# Reshaping a minibinder for RimP

The target is ribosome maturation factor RimP from Bacteroidota: MNLKEQIVDLVSSKLEGTENFLVEVKVSPSKIIVSLDNPKGMKLDDCVSINRFLQQELENTDVFVKHELEVGSPGMEEPLKVLKQFHKRIGQKVSVLTFDGLKRTGTLLGADEKLLMLEEEVSVKTGKKKEIQKSRVEIPFDQIKETKVNFSFDKII

The starting minibinder has 89 residues: MKKRKTTLKIKIFESKDPENLKEAAEVTFESDEESLKELDKLIKKAKDKKIKKKLKELKKHVKKGNSTFVKQFQADDGRPIRIEFEFED

Co-folded model of the target and the binder:
Amino acid sequence: MNLKEQIVDLVSSKLEGTENFLVEVKVSPSKIIVSLDNPKGMKLDDCVSINRFLQQELENTDVFVKHELEVGSPGMEEPLKVLKQFHKRIGQKVSVLTFDGLKRTGTLLGADEKLLMLEEEVSVKTGKKKEIQKSRVEIPFDQIKETKVNFSFDKII
Amino acid sequence: MKKRKTTLKIKIFESKDPENLKEAAEVTFESDEESLKELDKLIKKAKDKKIKKKLKELKKHVKKGNSTFVKQFQADDGRPIRIEFEFED
Repeated sequence: MNLKEQIVDLVSSKLEGTENFLVEVKVSPSKIIVSLDNPKGMKLDDCVSINRFLQQELENTDVFVKHELEVGSPGMEEPLKVLKQFHKRIGQKVSVLTFDGLKRTGTLLGADEKLLMLEEEVSVKTGKKKEIQKSRVEIPFDQIKETKVNFSFDKII
Repeated sequence: MKKRKTTLKIKIFESKDPENLKEAAEVTFESDEESLKELDKLIKKAKDKKIKKKLKELKKHVKKGNSTFVKQFQADDGRPIRIEFEFED
């Protein structure tokens, strides 16, 4: 069992029965990143608990001599990866990039294993004013390359 | 721009014993702008190259949109360092 699979198994077992869910494990030569999330927001104490758990479970190895460990929630700029992340973001603005290169922006209305439901807003110029038209679309996940939450970055910096 | 209800907390833990890390510092910020300014000050003052690098990485996390995480690594002198970053809105 490779290191990535071992960490996935350990973390998934530790998270069992909680609302915390695993998003991703990345293993590189010098770094291990464990991405977790929670429908109500990821709590620091839970990240600390997973950090300690992994340090203890692998203490008789050289894993954390060779790798730093990061345990946390994904940043707002990262694509959504697992269904529970989509459910967490219902009601928020998202951008959906499909494999054909089209990018659709709107409010996330829902998601299941097969479909993402989006409420699009299209700006239509009438005279000097822009008007917003709304429509609902269902986009098969097999057509979706990535989905990101629309983060208003310019207002933070 | 907006009235931010965001609180950013940074805790730093260190010790020679990785199982008994003790809190060495805690800083709390009311906004991303405040945290970026204070991180710049900390980066300028940091003498340990690995700690300086990790503070720069922390600044990137703030810019990516806030997230909650723990990072654990060894400083240049081998001391285990744990940084806890908490985002609350």

Binder strand 3 pairs with RimP's backbone around L69 and V71, beside a target helix carrying L44, V48, N51 and Q55. The binder's helix 2 and strand 4 flank this pairing. All structures and binding effects here are computed, and none has been tested experimentally.

## Q72E

Does Q72E compromise recognition of RimP? Yes, severely, the prediction says. Binder Q72, on strand 3, hydrogen-bonds to RimP's N51 and rests against Q55. With glutamate, no reliable pose emerges, perhaps because it adds charge and lacks the amide's hydrogen-bond donor.

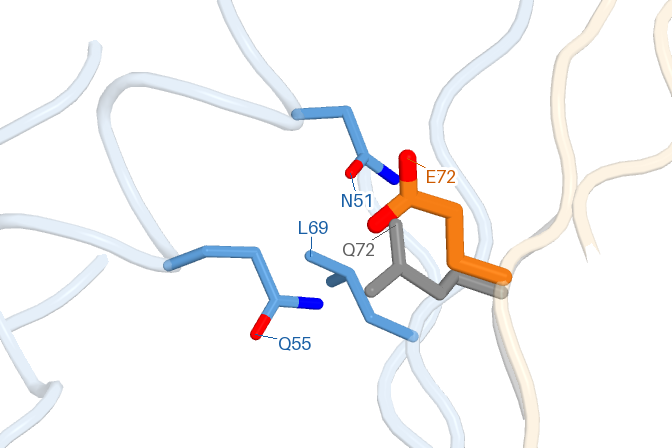
Q72E beside RimP's N51, Q55 and L69, with the old side chain gray, the new orange and target residues blue. These views use one predicted model apiece and draw its polar contacts as dashes; the text goes by what most predictions agree on, which may be fewer bonds.

## K64E+Q74D+E86L

Is K64E+Q74D+E86L expected to enhance or reduce affinity? To reduce it sharply. In the starting design, binder K64 meets RimP's E77, Q74 grazes F64, and E86 touches L44. The variant has no convincing pose, and the mutations cannot be judged separately.

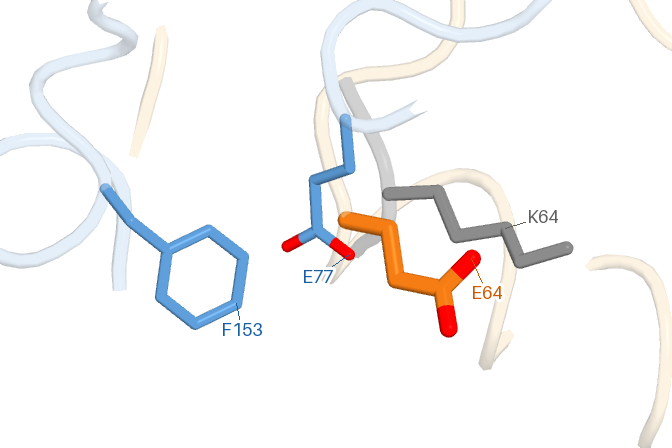
K64E, overlaid on the earlier pose, near RimP's E77 and F153.

## N66S+T68P

Does N66S+T68P give better affinity than the starting design? Yes, predicted affinity improves, making this the current lead. In the loop before strand 3, binder T68 touches RimP's L44; proline reaches M42 and K43 too, retaining a backbone bond to S73. Its rigid ring may steady the loop, though the barely contacting S66 could also contribute.

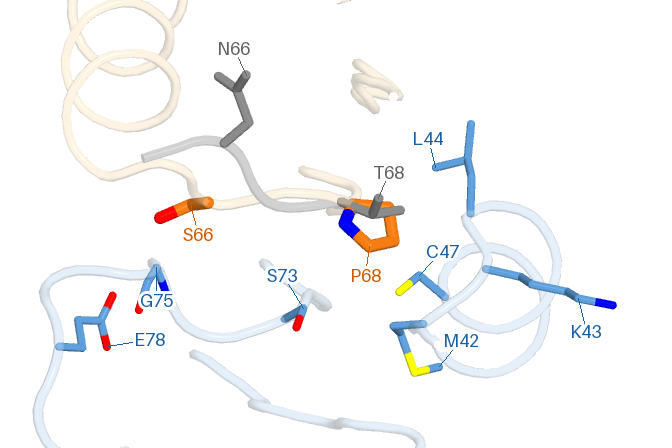
T68P and N66S with RimP's M42, K43, L44, S73 and G75.

## F69Y+K71V+F73H

Is F69Y+K71V+F73H predicted to strengthen or weaken binding? To weaken it. On strand 3, binder Y69 and H73 settle against RimP's E70 and E68, where the phenylalanines make only glancing contact. Valine, however, forfeits binder K71's salt bridge to RimP's E70, a plausible cost.

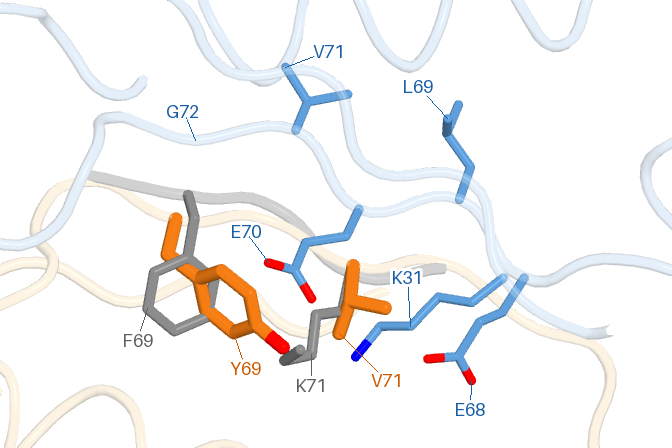
K71V and F69Y near RimP's K31, E68 and E70.

## P68E+R82T

Does P68E+R82T compromise recognition? Yes, predicted recognition falls steeply, leaving no dependable pose. Threonine removes a strand 4 charge near RimP's like-charged R52, but glutamate replaces the proline nestled against RimP's M42, K43 and L44. Either could be responsible.

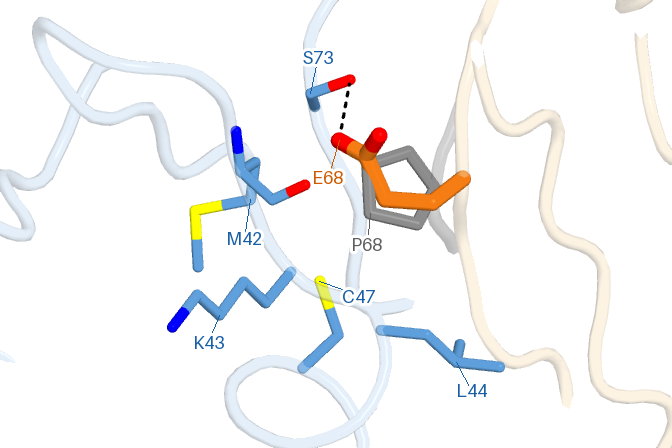
P68E beside RimP's M42, K43, L44, C47 and S73.

## H61N+P68E+Q72I

Is H61N+P68E+Q72I expected to enhance or reduce affinity? A large reduction is expected, with no settled pose. Binder H61 only brushes RimP's E70, so suspicion falls on losing the proline's packing and Q72's hydrogen bond to RimP's N51, which isoleucine cannot make.

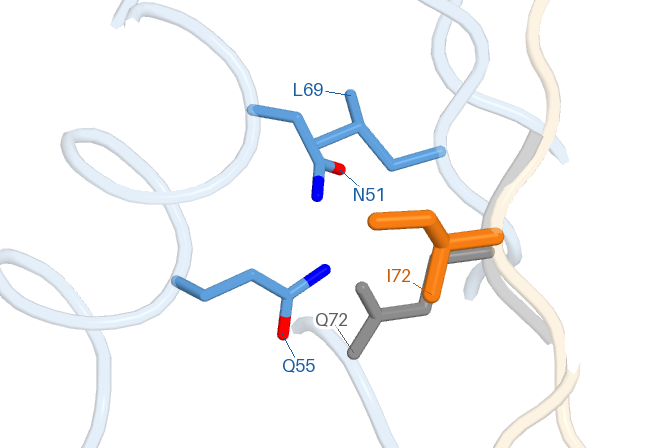
Q72I, overlaid on the earlier pose, near RimP's N51, Q55 and L69.

## F69V

Does F69V give better affinity than the current lead? Yes, modeled affinity rises, and it takes over as lead. Binder F69 skims RimP's L44, V71 and G72, whereas valine sits against E70. Binder F73 also gains contact with RimP's E68. A compact, strand-favoring side chain may help the paired strands fit.

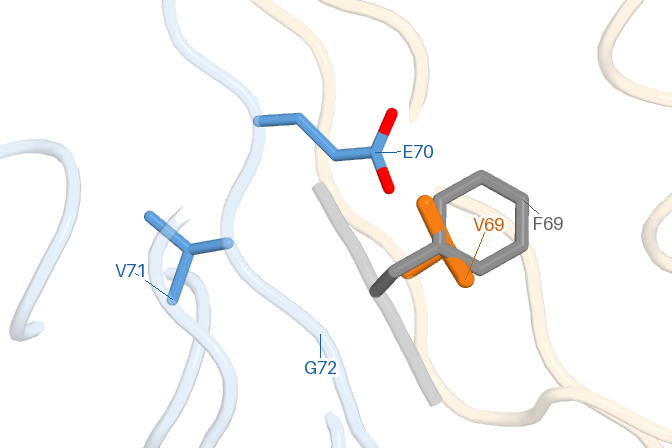
F69V alongside RimP's E70, V71 and G72.

## V70K

Is V70K predicted to strengthen or weaken binding? To weaken it greatly. Binder V70 tucks against RimP's C47, V48 and N51 while bonding to V71's backbone. Lysine yields no trustworthy pose, probably because this largely nonpolar patch suits neither its length nor its charge.

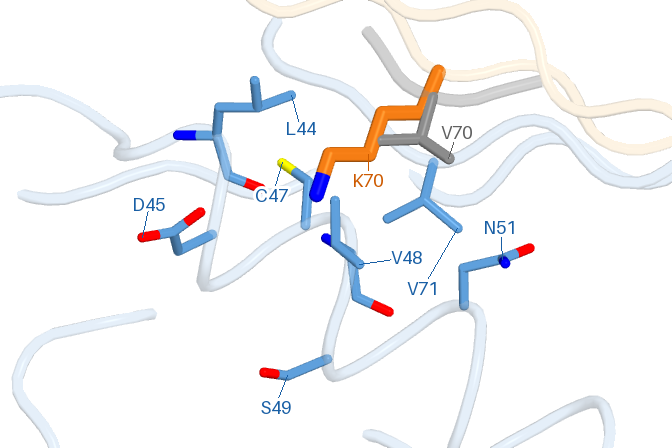
V70K, overlaid on the earlier pose, among RimP residues including C47, V48, N51 and V71.

## Q72K+Q74E+R82K

Does Q72K+Q74E+R82K compromise recognition? Yes, badly, and the model cannot place the binder reliably. Binder Q74 is peripheral, and K82 preserves the charge near RimP's R52. Losing the Q72 amide that bonds to RimP's N51 is the likeliest cause.

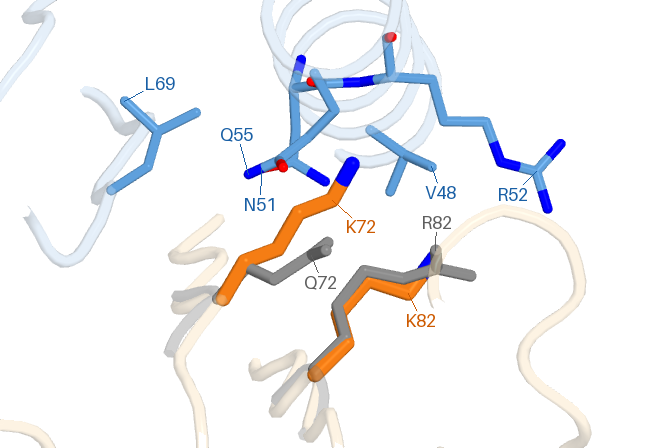
Q72K and R82K, overlaid on the earlier pose, near RimP's N51, R52 and Q55.

## E19M

Is E19M expected to enhance or reduce affinity? Neither, and the lead stands. In the current lead, binder loop residue E19 has no consistent contact. Methionine reaches RimP's Q55 and Q56, but touching these polar side chains apparently adds little.

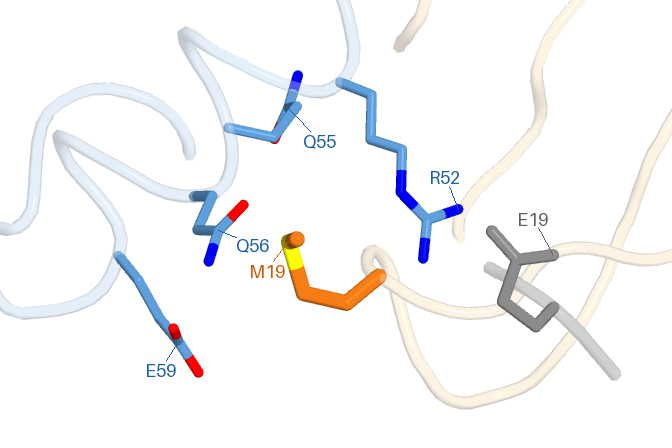
E19M near RimP's Q55, Q56 and E59, with the old binder overlaid on the new pose.

## S67N+E84Y

Does S67N+E84Y give better affinity than the current lead? No, predicted affinity is much poorer. Binder residue 67 stays marginal, while Y84 lies against RimP's L44 and V48 just as glutamate does. The contacts leave the drop unexplained.

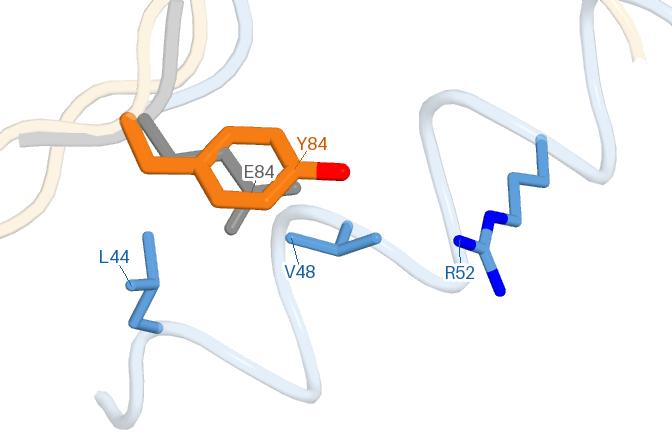
E84Y beside RimP's L44, V48 and R52.

## P68E+E86K

Is P68E+E86K predicted to strengthen or weaken binding? To weaken it considerably. Binder E68 keeps most of proline's contacts and adds a hydrogen bond to RimP's S73, but loses C47. Binder K86 still touches RimP's L44. Lost loop rigidity or the charge reversal on strand 4 could be responsible.

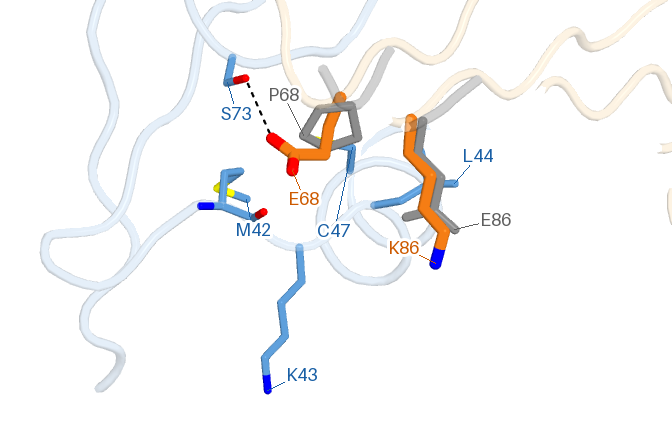
P68E and E86K near RimP's M42, K43, L44, C47 and S73.

## H61R+E84G+E86S

Does H61R+E84G+E86S compromise recognition? Yes, predicted recognition declines. From helix 2, binder R61 gains a salt bridge to RimP's E70 and a bond to S73's backbone, while S86 keeps touching L44. But glycine surrenders binder E84's packing against RimP's L44 and V48, and binder E57 loses its salt bridge to K31. These losses may outweigh the gains.

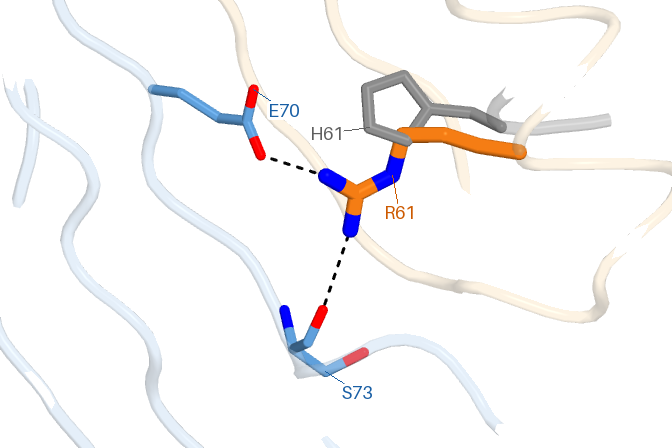
H61R with RimP's E70 and S73.

## S67T+V69N+K71Y

Is S67T+V69N+K71Y expected to enhance or reduce affinity? To reduce it heavily, with no credible pose. Binder S67 hardly engages RimP, but V69 and K71 both meet its E70. Asparagine favors strands less than valine, and tyrosine cannot replace the salt bridge; both may matter.

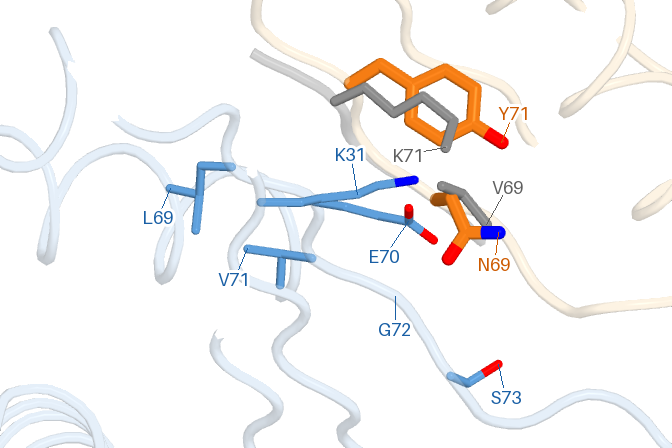
V69N and K71Y near RimP's K31, E70 and G72.

## E19W+P68Y+Q72Y

Does E19W+P68Y+Q72Y give better affinity than the current lead? No, computed affinity is far poorer. Binder W19 newly reaches RimP's Q55, Q56 and E59. Yet binder Y68 loses proline's contact with RimP's C47, and Y72 touches Q55 and F64 without bonding to N51. Aromatic bulk seems a poor substitute for those interactions.

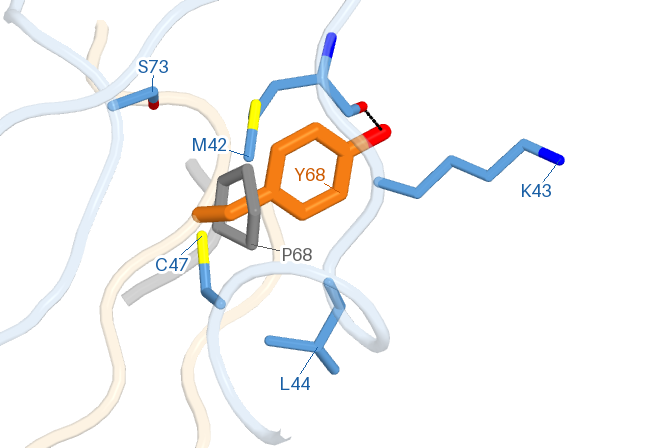
P68Y beside RimP's M42, K43, L44, C47 and S73.

## L8Y+E19K+S67L

Is L8Y+E19K+S67L predicted to strengthen or weaken binding? To strengthen it, so all three mutations carry forward. Binder positions 8 and 19 lack consistent contacts before and after, and 67 still only grazes RimP's S73. Nearby, binder P68 gains a backbone bond to S73, and V69 reaches RimP's G72. The loop may sit better, but no single mutation can be credited.

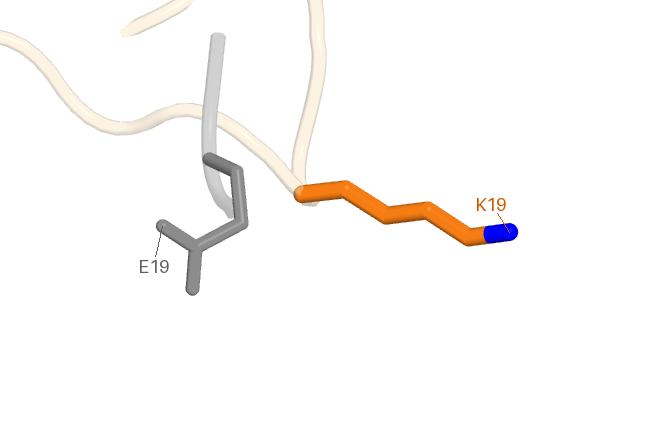
E19K, with the old binder overlaid on the new pose and no target residue close enough to draw.

## K64N+Q74R+P80V

Does K64N+Q74R+P80V compromise recognition? No, predicted recognition improves, and this becomes the lead. Binder N64 retains the backbone bond that lysine makes here with RimP's M76. Binder R74 loses glutamine's faint contacts, and position 80 remains without a steady partner. The contacts do not account for the gain.

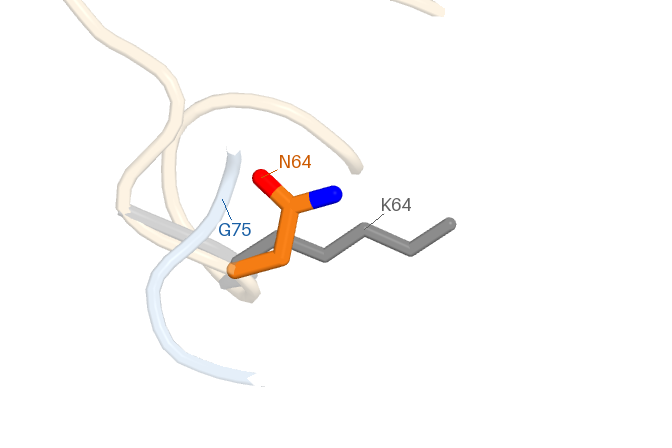
K64N near RimP's G75.

## What RimP wants from a binder

That last variant is the best overall, combining L8Y+E19K+K64N+N66S+S67L+T68P+F69V+Q74R+P80V. It is predicted to bind far better than the start, with a confidently modeled interface: MKKRKTTYKIKIFESKDPKNLKEAAEVTFESDEESLKELDKLIKKAKDKKIKKKLKELKKHVKNGSLPVVKQFRADDGRVIRIEFEFED

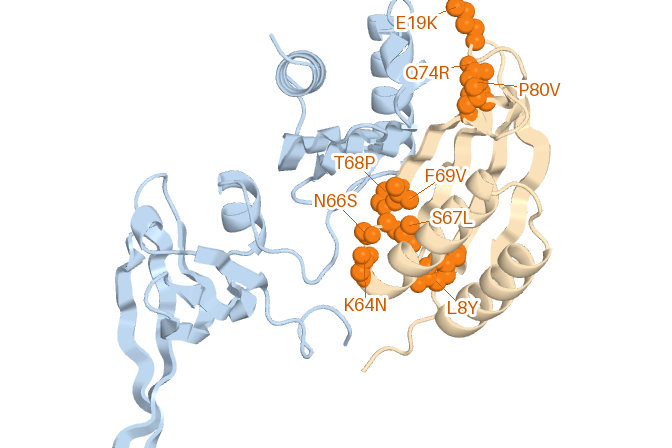
The final complex, with RimP pale blue, the binder pale orange and mutated side chains as orange spheres.

The predictions favor a binder strand paired with RimP's L69 and V71. Along it, they prefer compact valines at binder positions 69 and 70, the latter facing RimP's C47 and V48, and glutamine at 72 to hydrogen-bond with N51. Single mutations support these choices most directly.

Evidence from combined mutations also favors binder P68 against RimP's M42, K43 and L44, binder K71 opposite RimP's E70, and binder E84 and E86 over RimP's L44. Around this core, the final model has salt bridges from binder K19, K54 and E57 to RimP's E59, E68 and K31, respectively.

The predictions discourage lysine at binder position 70, replacing Q72, and swapping P68 for glutamate or tyrosine. Extra contacts at the rim do not appear to compensate for disturbing this core.